# Fitting a minibinder to spore-associated protein A

The surface this binder covers on spore-associated protein A, from Actinomycetes, is a set of strands rich in aromatic side chains, bordered by loops that carry glycines and charged residues. A 65-residue minibinder meets it with helices 2 and 3, the loop between them and a C-terminal tail.

Target sequence: MTRLSRSAVRLRAATVCGIAAISMVTGAGVASATNPSDAPPGYAGPFSYCKGSRYDSIPLGNGHAYIDIWRSAEGSGTLCAMTYDVQEGRHAMAVYIRREDWKTDWYDLGNYDRYAGAIYVGGTEIHCAYISGWVNVDGQYYNGGGEKKICS

Starting binder: MDPDLAEFIRALESGELSPAEVIHRFLSKKRYSDLSEEDRRLFDEYSVAAVDAAGGSAASPSPSR

Predicted starting complex, target first:
Amino acid sequence: MTRLSRSAVRLRAATVCGIAAISMVTGAGVASATNPSDAPPGYAGPFSYCKGSRYDSIPLGNGHAYIDIWRSAEGSGTLCAMTYDVQEGRHAMAVYIRREDWKTDWYDLGNYDRYAGAIYVGGTEIHCAYISGWVNVDGQYYNGGGEKKICS
Amino acid sequence: MDPDLAEFIRALESGELSPAEVIHRFLSKKRYSDLSEEDRRLFDEYSVAAVDAAGGSAASPSPSR
Repeated sequence: MTRLSRSAVRLRAATVCGIAAISMVTGAGVASATNPSDAPPGYAGPFSYCKGSRYDSIPLGNGHAYIDIWRSAEGSGTLCAMTYDVQEGRHAMAVYIRREDWKTDWYDLGNYDRYAGAIYVGGTEIHCAYISGWVNVDGQYYNGGGEKKICS
Repeated sequence: MDPDLAEFIRALESGELSPAEVIHRFLSKKRYSDLSEEDRRLFDEYSVAAVDAAGGSAASPSPSR
């Protein structure tokens, strides 16, 4: 089909040649953006839920999915995000955060019943952060088509 | 073909970034529902394997999430 098969297979078992960019355990140069040992300053997660006060909501597609954003004043401003989907069943979902001073996005991606996350970013009164995400329901993606920038 | 989709495919094939990050780069710039039918089909084809590899595995832990 495509060269994607080679990359995906490499990580699981059919690694015959060193494409080790998918997992930290195999990669020499590419760290997983979800590996806690590689987390940038201010990132934390995933946790079971957000703390603080509800701050914003980003619709994803037709309104059955959204990103829920919470905030507290701790840590010079802390945001927390969860990507929700209310449609029944387990679906692939992701929530991403990038603080402007980080080298990469950090994220939670998995097959979940209700939401991806909760992931946190601190220092957002000092550094703007960008939040985005998507859900995939029965082969259809639902996303916002952009990122939400928050500097508070 | 949408130029951002062409870049998405190139980035996935290069292997320099994780598939989750490459999908993110595209979906943070383009709304999926705005893609033509042909471009959606191509995006689905390339991204399905990447989503499965990145963490959509059946080894799912299951929490209430």

Every structure and every effect on binding here comes from a predictive model, and none is measured. Each trial mutates the incumbent, the best binder so far, and is compared with it.

## Helix 2 and the loop that follows

What happens when Ser28→Ala is combined with Tyr32→His? The variant is predicted to bind far worse than the starting design. Ser28 in helix 2 rests against the target's Glu147, while Tyr32 in the loop lies on target Gln140 and Tyr141 and hydrogen-bonds through its backbone to Asn143. The variant has no reliable placement, so neither mutation can be singled out.

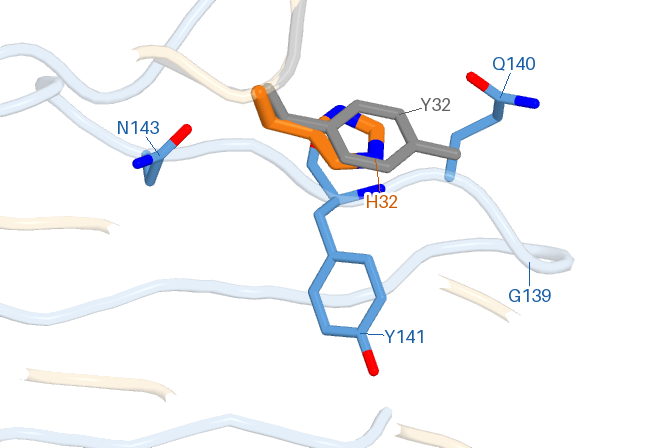
Tyr32→His laid onto the earlier pose near target Gln140, Tyr141 and Asn143, with the old side chain gray, the new one orange and target residues blue. Dashes in these pictures mark polar contacts in a single prediction; the text counts only contacts that most of the models share.

How does Leu27→Phe fare in helix 2? It scores above the starting design and becomes the incumbent. Both side chains touch the target's Trp134, Tyr141 and Asn143, but a flat ring plausibly fits this aromatic patch more fully. The pose shifts, the backbone hydrogen bond at position 27 moves from target Asn143 to Gly146, and binder Tyr46 and Arg65 lose contact with target Leu4 and Pro46, respectively.

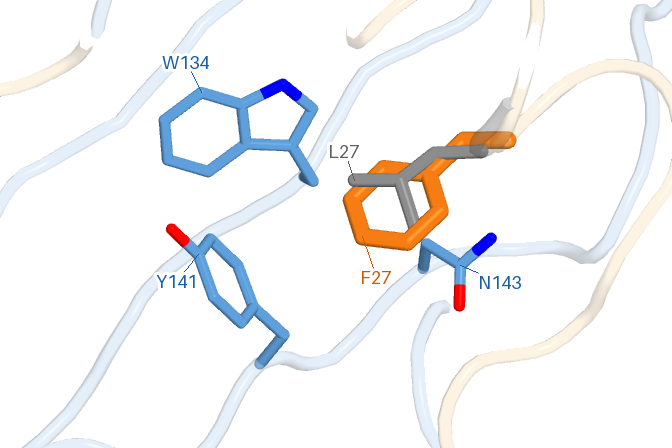
Leu27→Phe beside target Trp134, Tyr141 and Asn143.

## Helix 3 and its neighbours

What do Phe27→Met and Ser47→Ala do together? Predicted binding is much worse. The binder adopts another pose, with Met27 over the target's Tyr96, Asp105 and Tyr107, away from the patch that held the ring. In helix 3, Ser47 hydrogen-bonds to target Tyr141, whereas Ala47 only brushes Leu109.

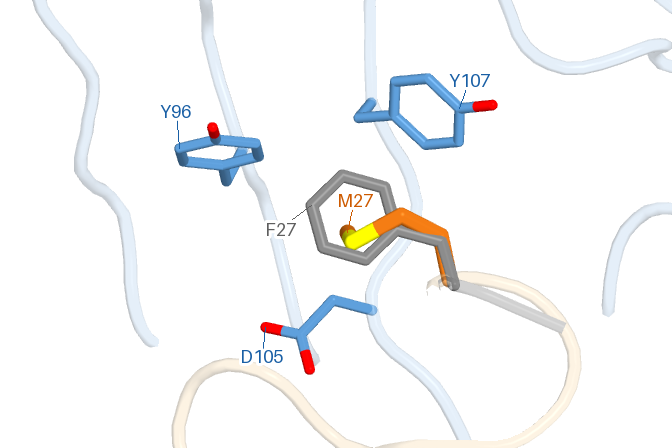
Phe27→Met with target Tyr96, Asp105 and Tyr107.

And Ser47→Ala on its own? This too scores far below the incumbent. Alanine cannot make the hydrogen bond to the target's Tyr141, and in a different pose it just grazes Leu109 and Trp134. The serine hydroxyl probably helps position helix 3. Its loss could account for the previous trial, leaving the effect of Met27 unknown.

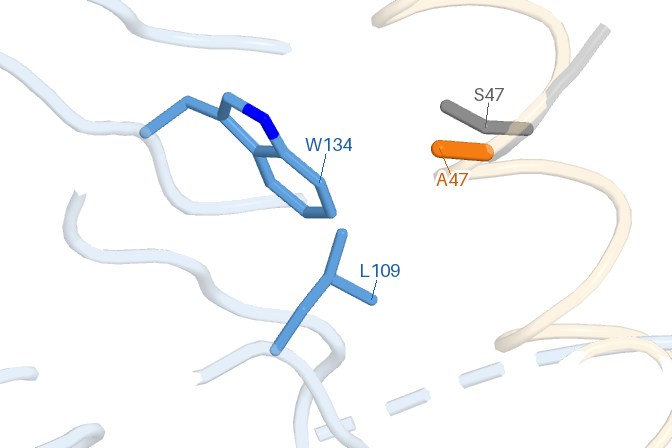
Ser47→Ala near target Leu109 and Trp134.

What follows from pairing Tyr32→Phe with Phe43→Tyr? The pair is predicted to bind far worse. Both original rings, one in the loop and one in helix 3, lean on the target's Tyr141. The mutations merely remove one hydroxyl and add another, yet no dependable pose emerges, and the cause could lie at either position.

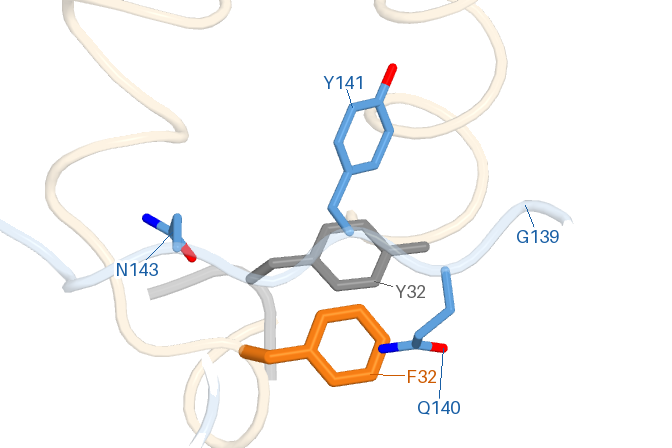
Tyr32→Phe laid onto the earlier pose beside target Gln140, Tyr141 and Asn143.

Does Ala49→Glu make a difference? It scores about level with the incumbent and is not kept. Neither side chain at this helix 3 position has a lasting target contact, so the added charge seems to have nothing to act on.

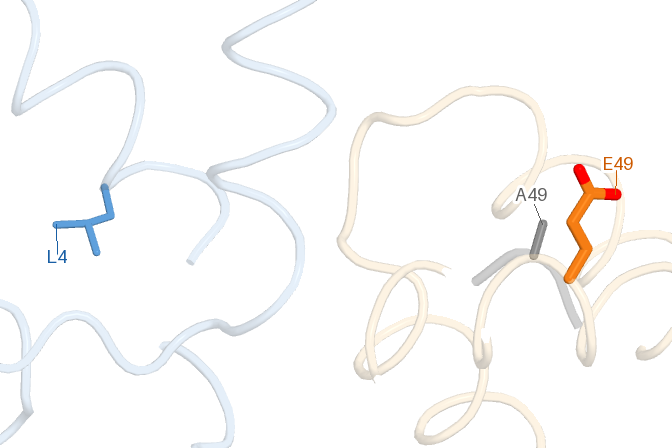
Ala49→Glu, shown with target Leu4.

What about Asp44→Asn, also in helix 3? The variant falls far below the incumbent in score. Asp44 only skims the target's Gly139 and Tyr141. Asn44 touches and hydrogen-bonds to target Trp134 and Tyr141, but with the binder in a different pose. New contacts at one residue need not improve the whole interface, and these do not explain the drop.

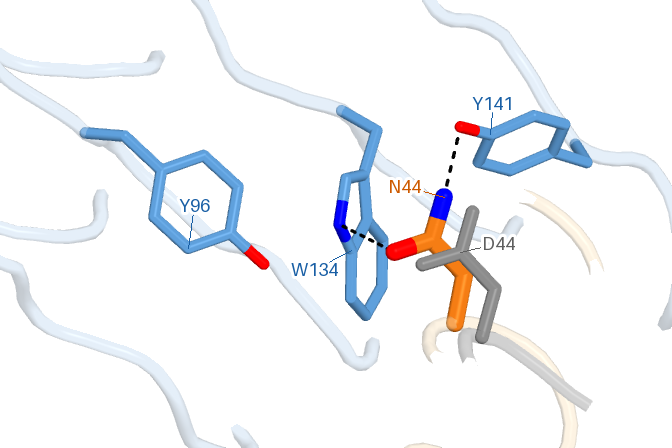
Asp44→Asn with target Tyr96, Trp134 and Tyr141.

## Helix 2 and the tail

How does Ser28→Ala behave alongside Pro61→Leu? Predicted binding is essentially unchanged, and the incumbent stays. Despite a shift in pose, Ala28 rests on the target's Glu147 as serine does, and tail position 61 remains free. The Ser28 hydroxyl looks dispensable, which casts suspicion on His32 in the first trial, though that trial had a different incumbent.

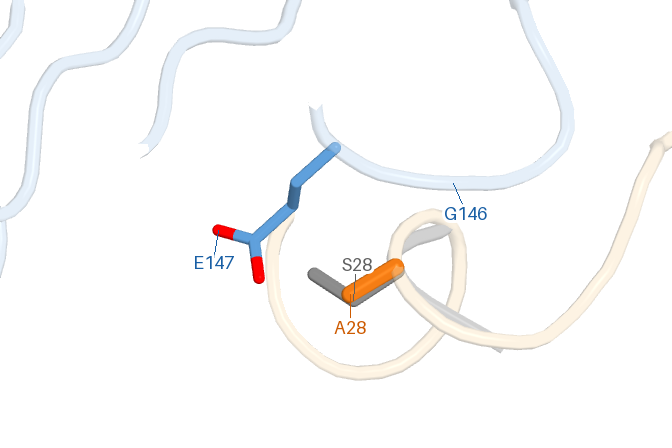
Ser28→Ala beside target Gly146 and Glu147.

What comes of Glu21→Met with Pro61→Ala? The pair scores much like the incumbent and is set aside. In helix 2, Met21 replaces an acid near the target's acidic Asp105 and settles against Tyr96, Asp105 and Tyr107. Binder His24 also gains packing on target Glu147, while position 61 stays unengaged. The chemistry looks sensible but brings no net predicted gain.

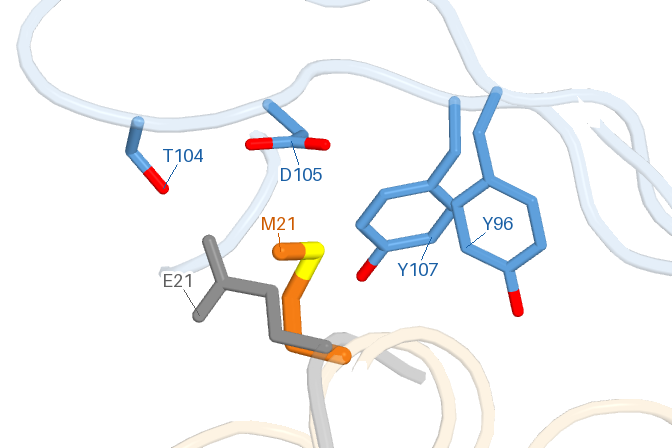
Glu21→Met with target Tyr96, Asp105 and Tyr107.

Where do His24→Phe and Ser57→Tyr lead? They give a design predicted to bind much worse, with no trustworthy pose. His24 in helix 2 sits against the target's Tyr96 and hydrogen-bonds to Asp105, Ser132 and Glu147, bonds a phenyl ring cannot make. Ser57 in the tail has no stable partner, so His24 is the likelier loss, although it is not tested alone.

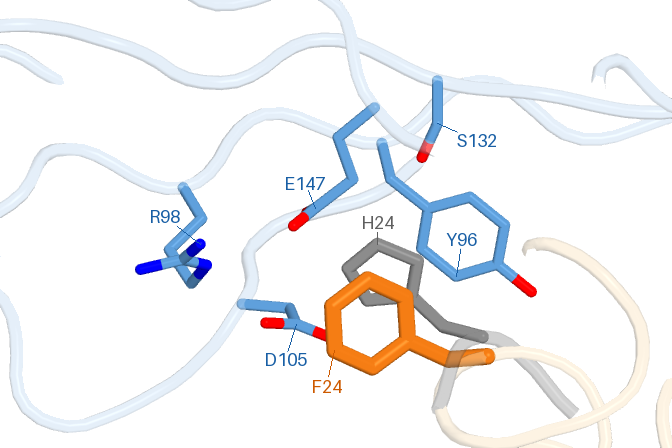
His24→Phe laid onto the earlier pose among target Tyr96, Asp105, Ser132 and Glu147.

Do Ala58→Gly and Ser60→Ala change anything? The score hardly moves, so neither is carried forward. These tail positions hold no persistent target contact before or after. Nearby binder Pro61 comes to touch the target's Arg90, without evident benefit.

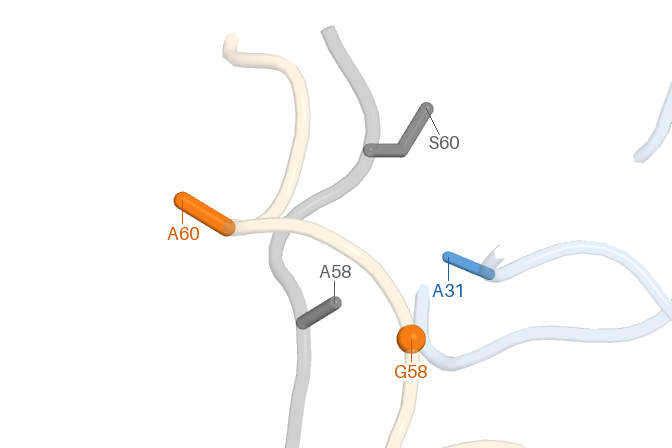
Ala58→Gly and Ser60→Ala, shown with target Ala31.

What is the effect of Tyr32→Trp plus Arg65→Phe? The variant scores far below the incumbent. In a shifted pose, Trp32 keeps its contact with target Tyr141 and its backbone bond to Asn143, and hydrogen-bonds to Gln140. The terminal residue changes more. Arg65 forms a salt bridge with target Asp108, lies against Tyr112 and Tyr115, and hydrogen-bonds to Tyr112 and the backbones of Asp113, Arg114 and Gly117. Phe65 moves away to target Ala44, Thr78 and Tyr120. Losing that polar network is a plausible cause, though Trp32 may contribute.

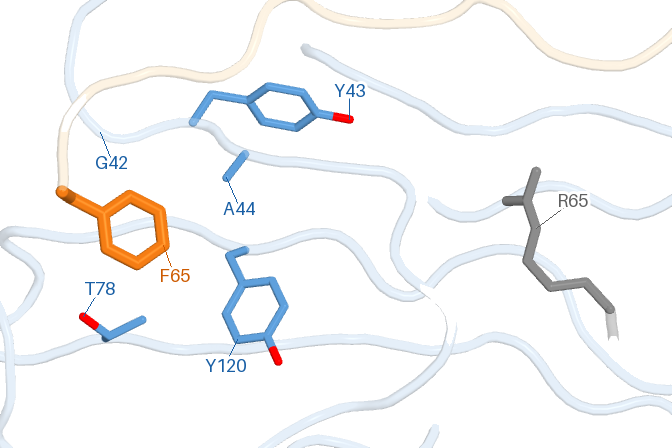
Arg65→Phe with target Ala44, Thr78 and Tyr120.

## The target's Trp134 and nearby glycine loop

How does Arg31→Gln, in the loop between the helices, compare? It is predicted to bind about as well and is not adopted. Arg31 hydrogen-bonds to the backbone of the target's Gly144 and touches Gly145. As the pose shifts, Gln31 loses that bond but lies against Asn143 and Gly145, suggesting that the positive charge is not essential.

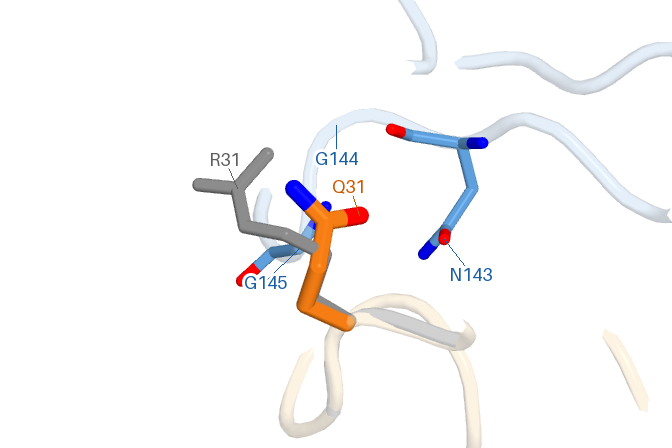
Arg31→Gln beside target Asn143, Gly144 and Gly145.

What does Ile23→Trp do in helix 2? Predicted binding becomes far worse. Ile23 nestles against the target's Trp134, whereas the variant finds no convincing pose. The much larger indole may simply lack room between the helix and the target's strands.

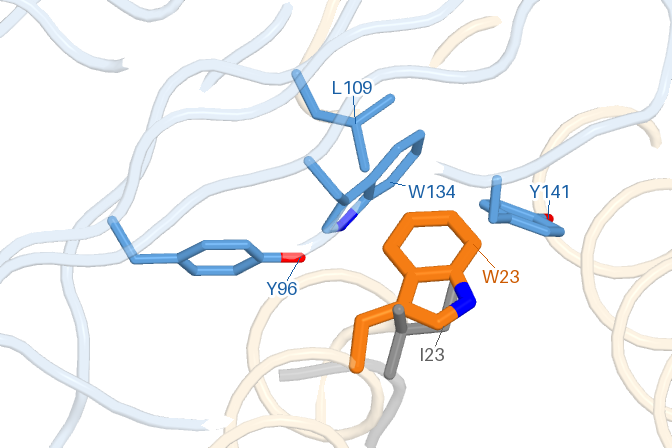
Ile23→Trp laid onto the earlier pose among target Tyr96, Leu109, Trp134 and Tyr141.

How do Phe27→Ile and Arg31→Ser turn out? Together they score far below the incumbent, and the binder cannot be placed reliably. Isoleucine, branched close to the backbone, may fit the target's Trp134 and Tyr141 less well than phenylalanine or leucine. Serine may also be too short to reach target Gly144 and Gly145, and the trial cannot separate these possibilities.

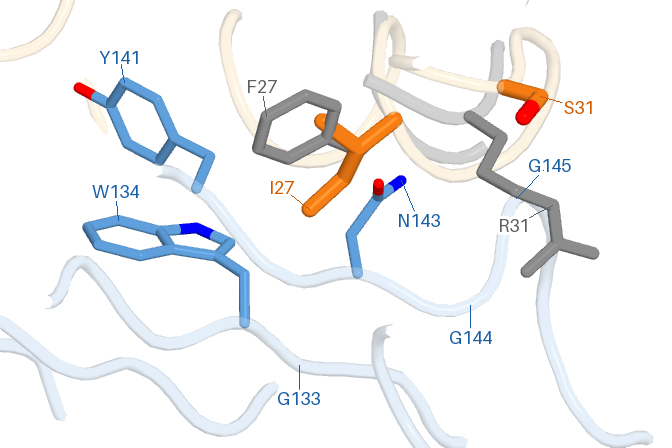
Phe27→Ile and Arg31→Ser laid onto the earlier pose near target Trp134, Tyr141, Asn143, Gly144 and Gly145.

## The tail and helix 3

Does Ser57→Asp matter? It scores on a par with the incumbent, which remains in place. The pose shifts, but neither residue holds on to the target, consistent with this stretch of tail contributing little.

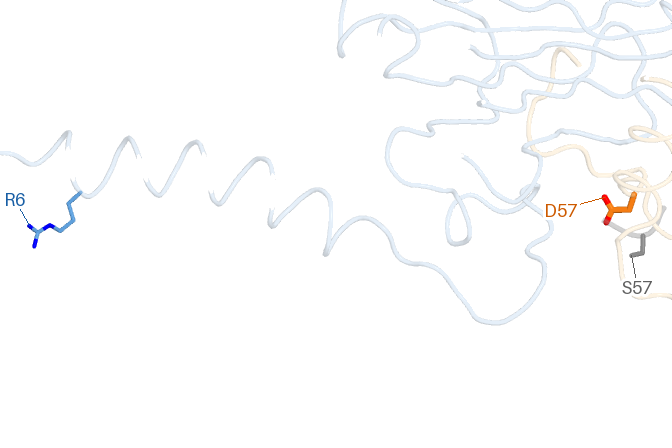
Ser57→Asp, shown with target Arg6.

What happens when Asp44→Asn comes with Ala49→Pro? The pair is predicted to bind better and becomes the incumbent. Asn44 now hydrogen-bonds to the backbone of the target's Gly139 and rests on Tyr141. With the pose shifted, binder Tyr32 also bonds to that glycine's backbone, and binder Ala20 reaches target Leu109. Pro49 has no regular target contact. Since Asn44 alone scores far lower, proline may reshape helix 3 so that the amide is better placed, but Pro49 is never tested alone.

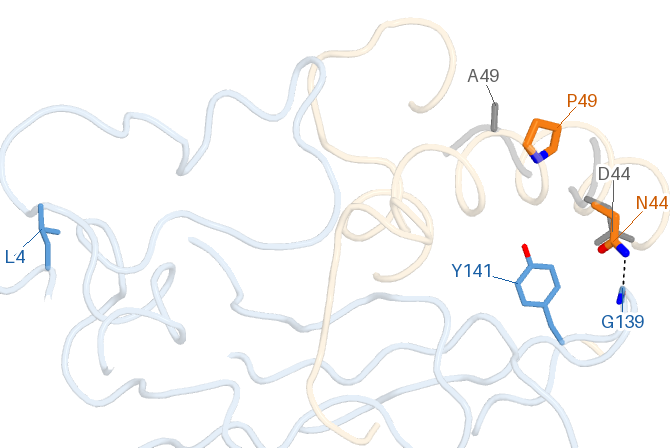
Asp44→Asn and Ala49→Pro with target Leu4, Gly139 and Tyr141.

What results from Pro19→Phe together with Arg65→Ser? The variant is predicted to bind far worse and takes a different pose. Position 19 in helix 2 stays clear of the target with either side chain, while Ser65 keeps none of arginine's contacts, including the salt bridge to target Asp108. Both trials replacing Arg65 score poorly, which points to its importance, although each carries a second mutation.

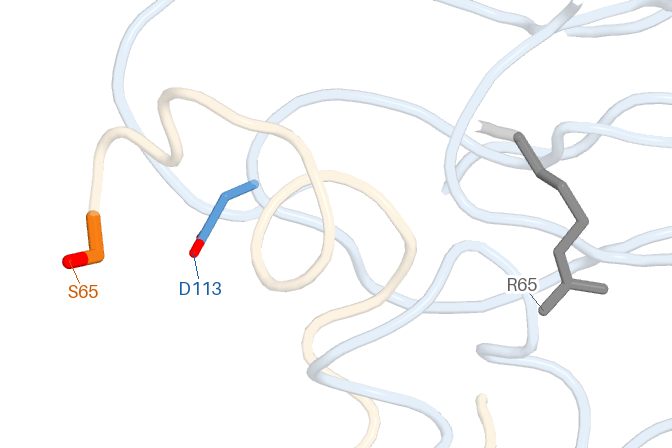
Arg65→Ser, shown with target Asp113.

## What this target wants

The best design carries Leu27→Phe, Asp44→Asn and Ala49→Pro. It scores far above the starting binder, and its interface is predicted with confidence.

Final binder: MDPDLAEFIRALESGELSPAEVIHRFFSKKRYSDLSEEDRRLFNEYSVPAVDAAGGSAASPSPSR

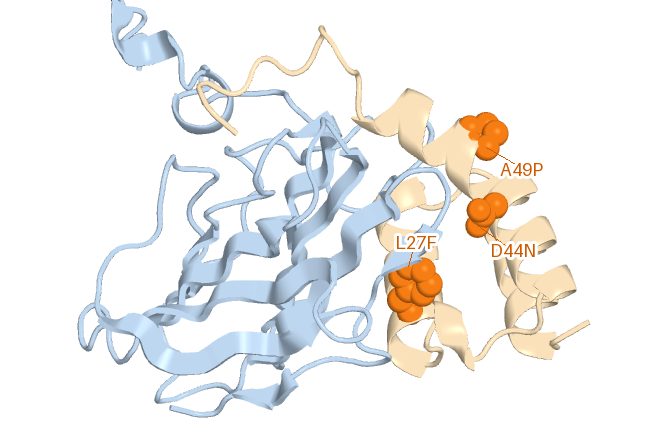
The final complex, with the target pale blue, the binder pale orange and the side chains that differ from the start as orange spheres.

The predictions favor a close fit around the target's Trp134 and Tyr141: phenylalanine at binder position 27, a moderately sized hydrophobic residue at 23, and a small hydrogen-bonding side chain at 47. Asparagine at 44 is favored only in the company of Pro49.

Evidence from paired mutations also supports keeping binder Tyr32 and Phe43 against target Tyr141, a polar His24 facing target Asp105, Ser132 and Glu147, and Arg65 reaching target Asp108 and the loop around Tyr115.

Binder positions 21, 28, 31, 57, 58, 60 and 61 each accept a substitution with little predicted change. The mutations to avoid are those that crowd position 23, remove the Ser47 hydroxyl or introduce Asn44 alone, and probably those that strip the polar groups from His24 or Arg65.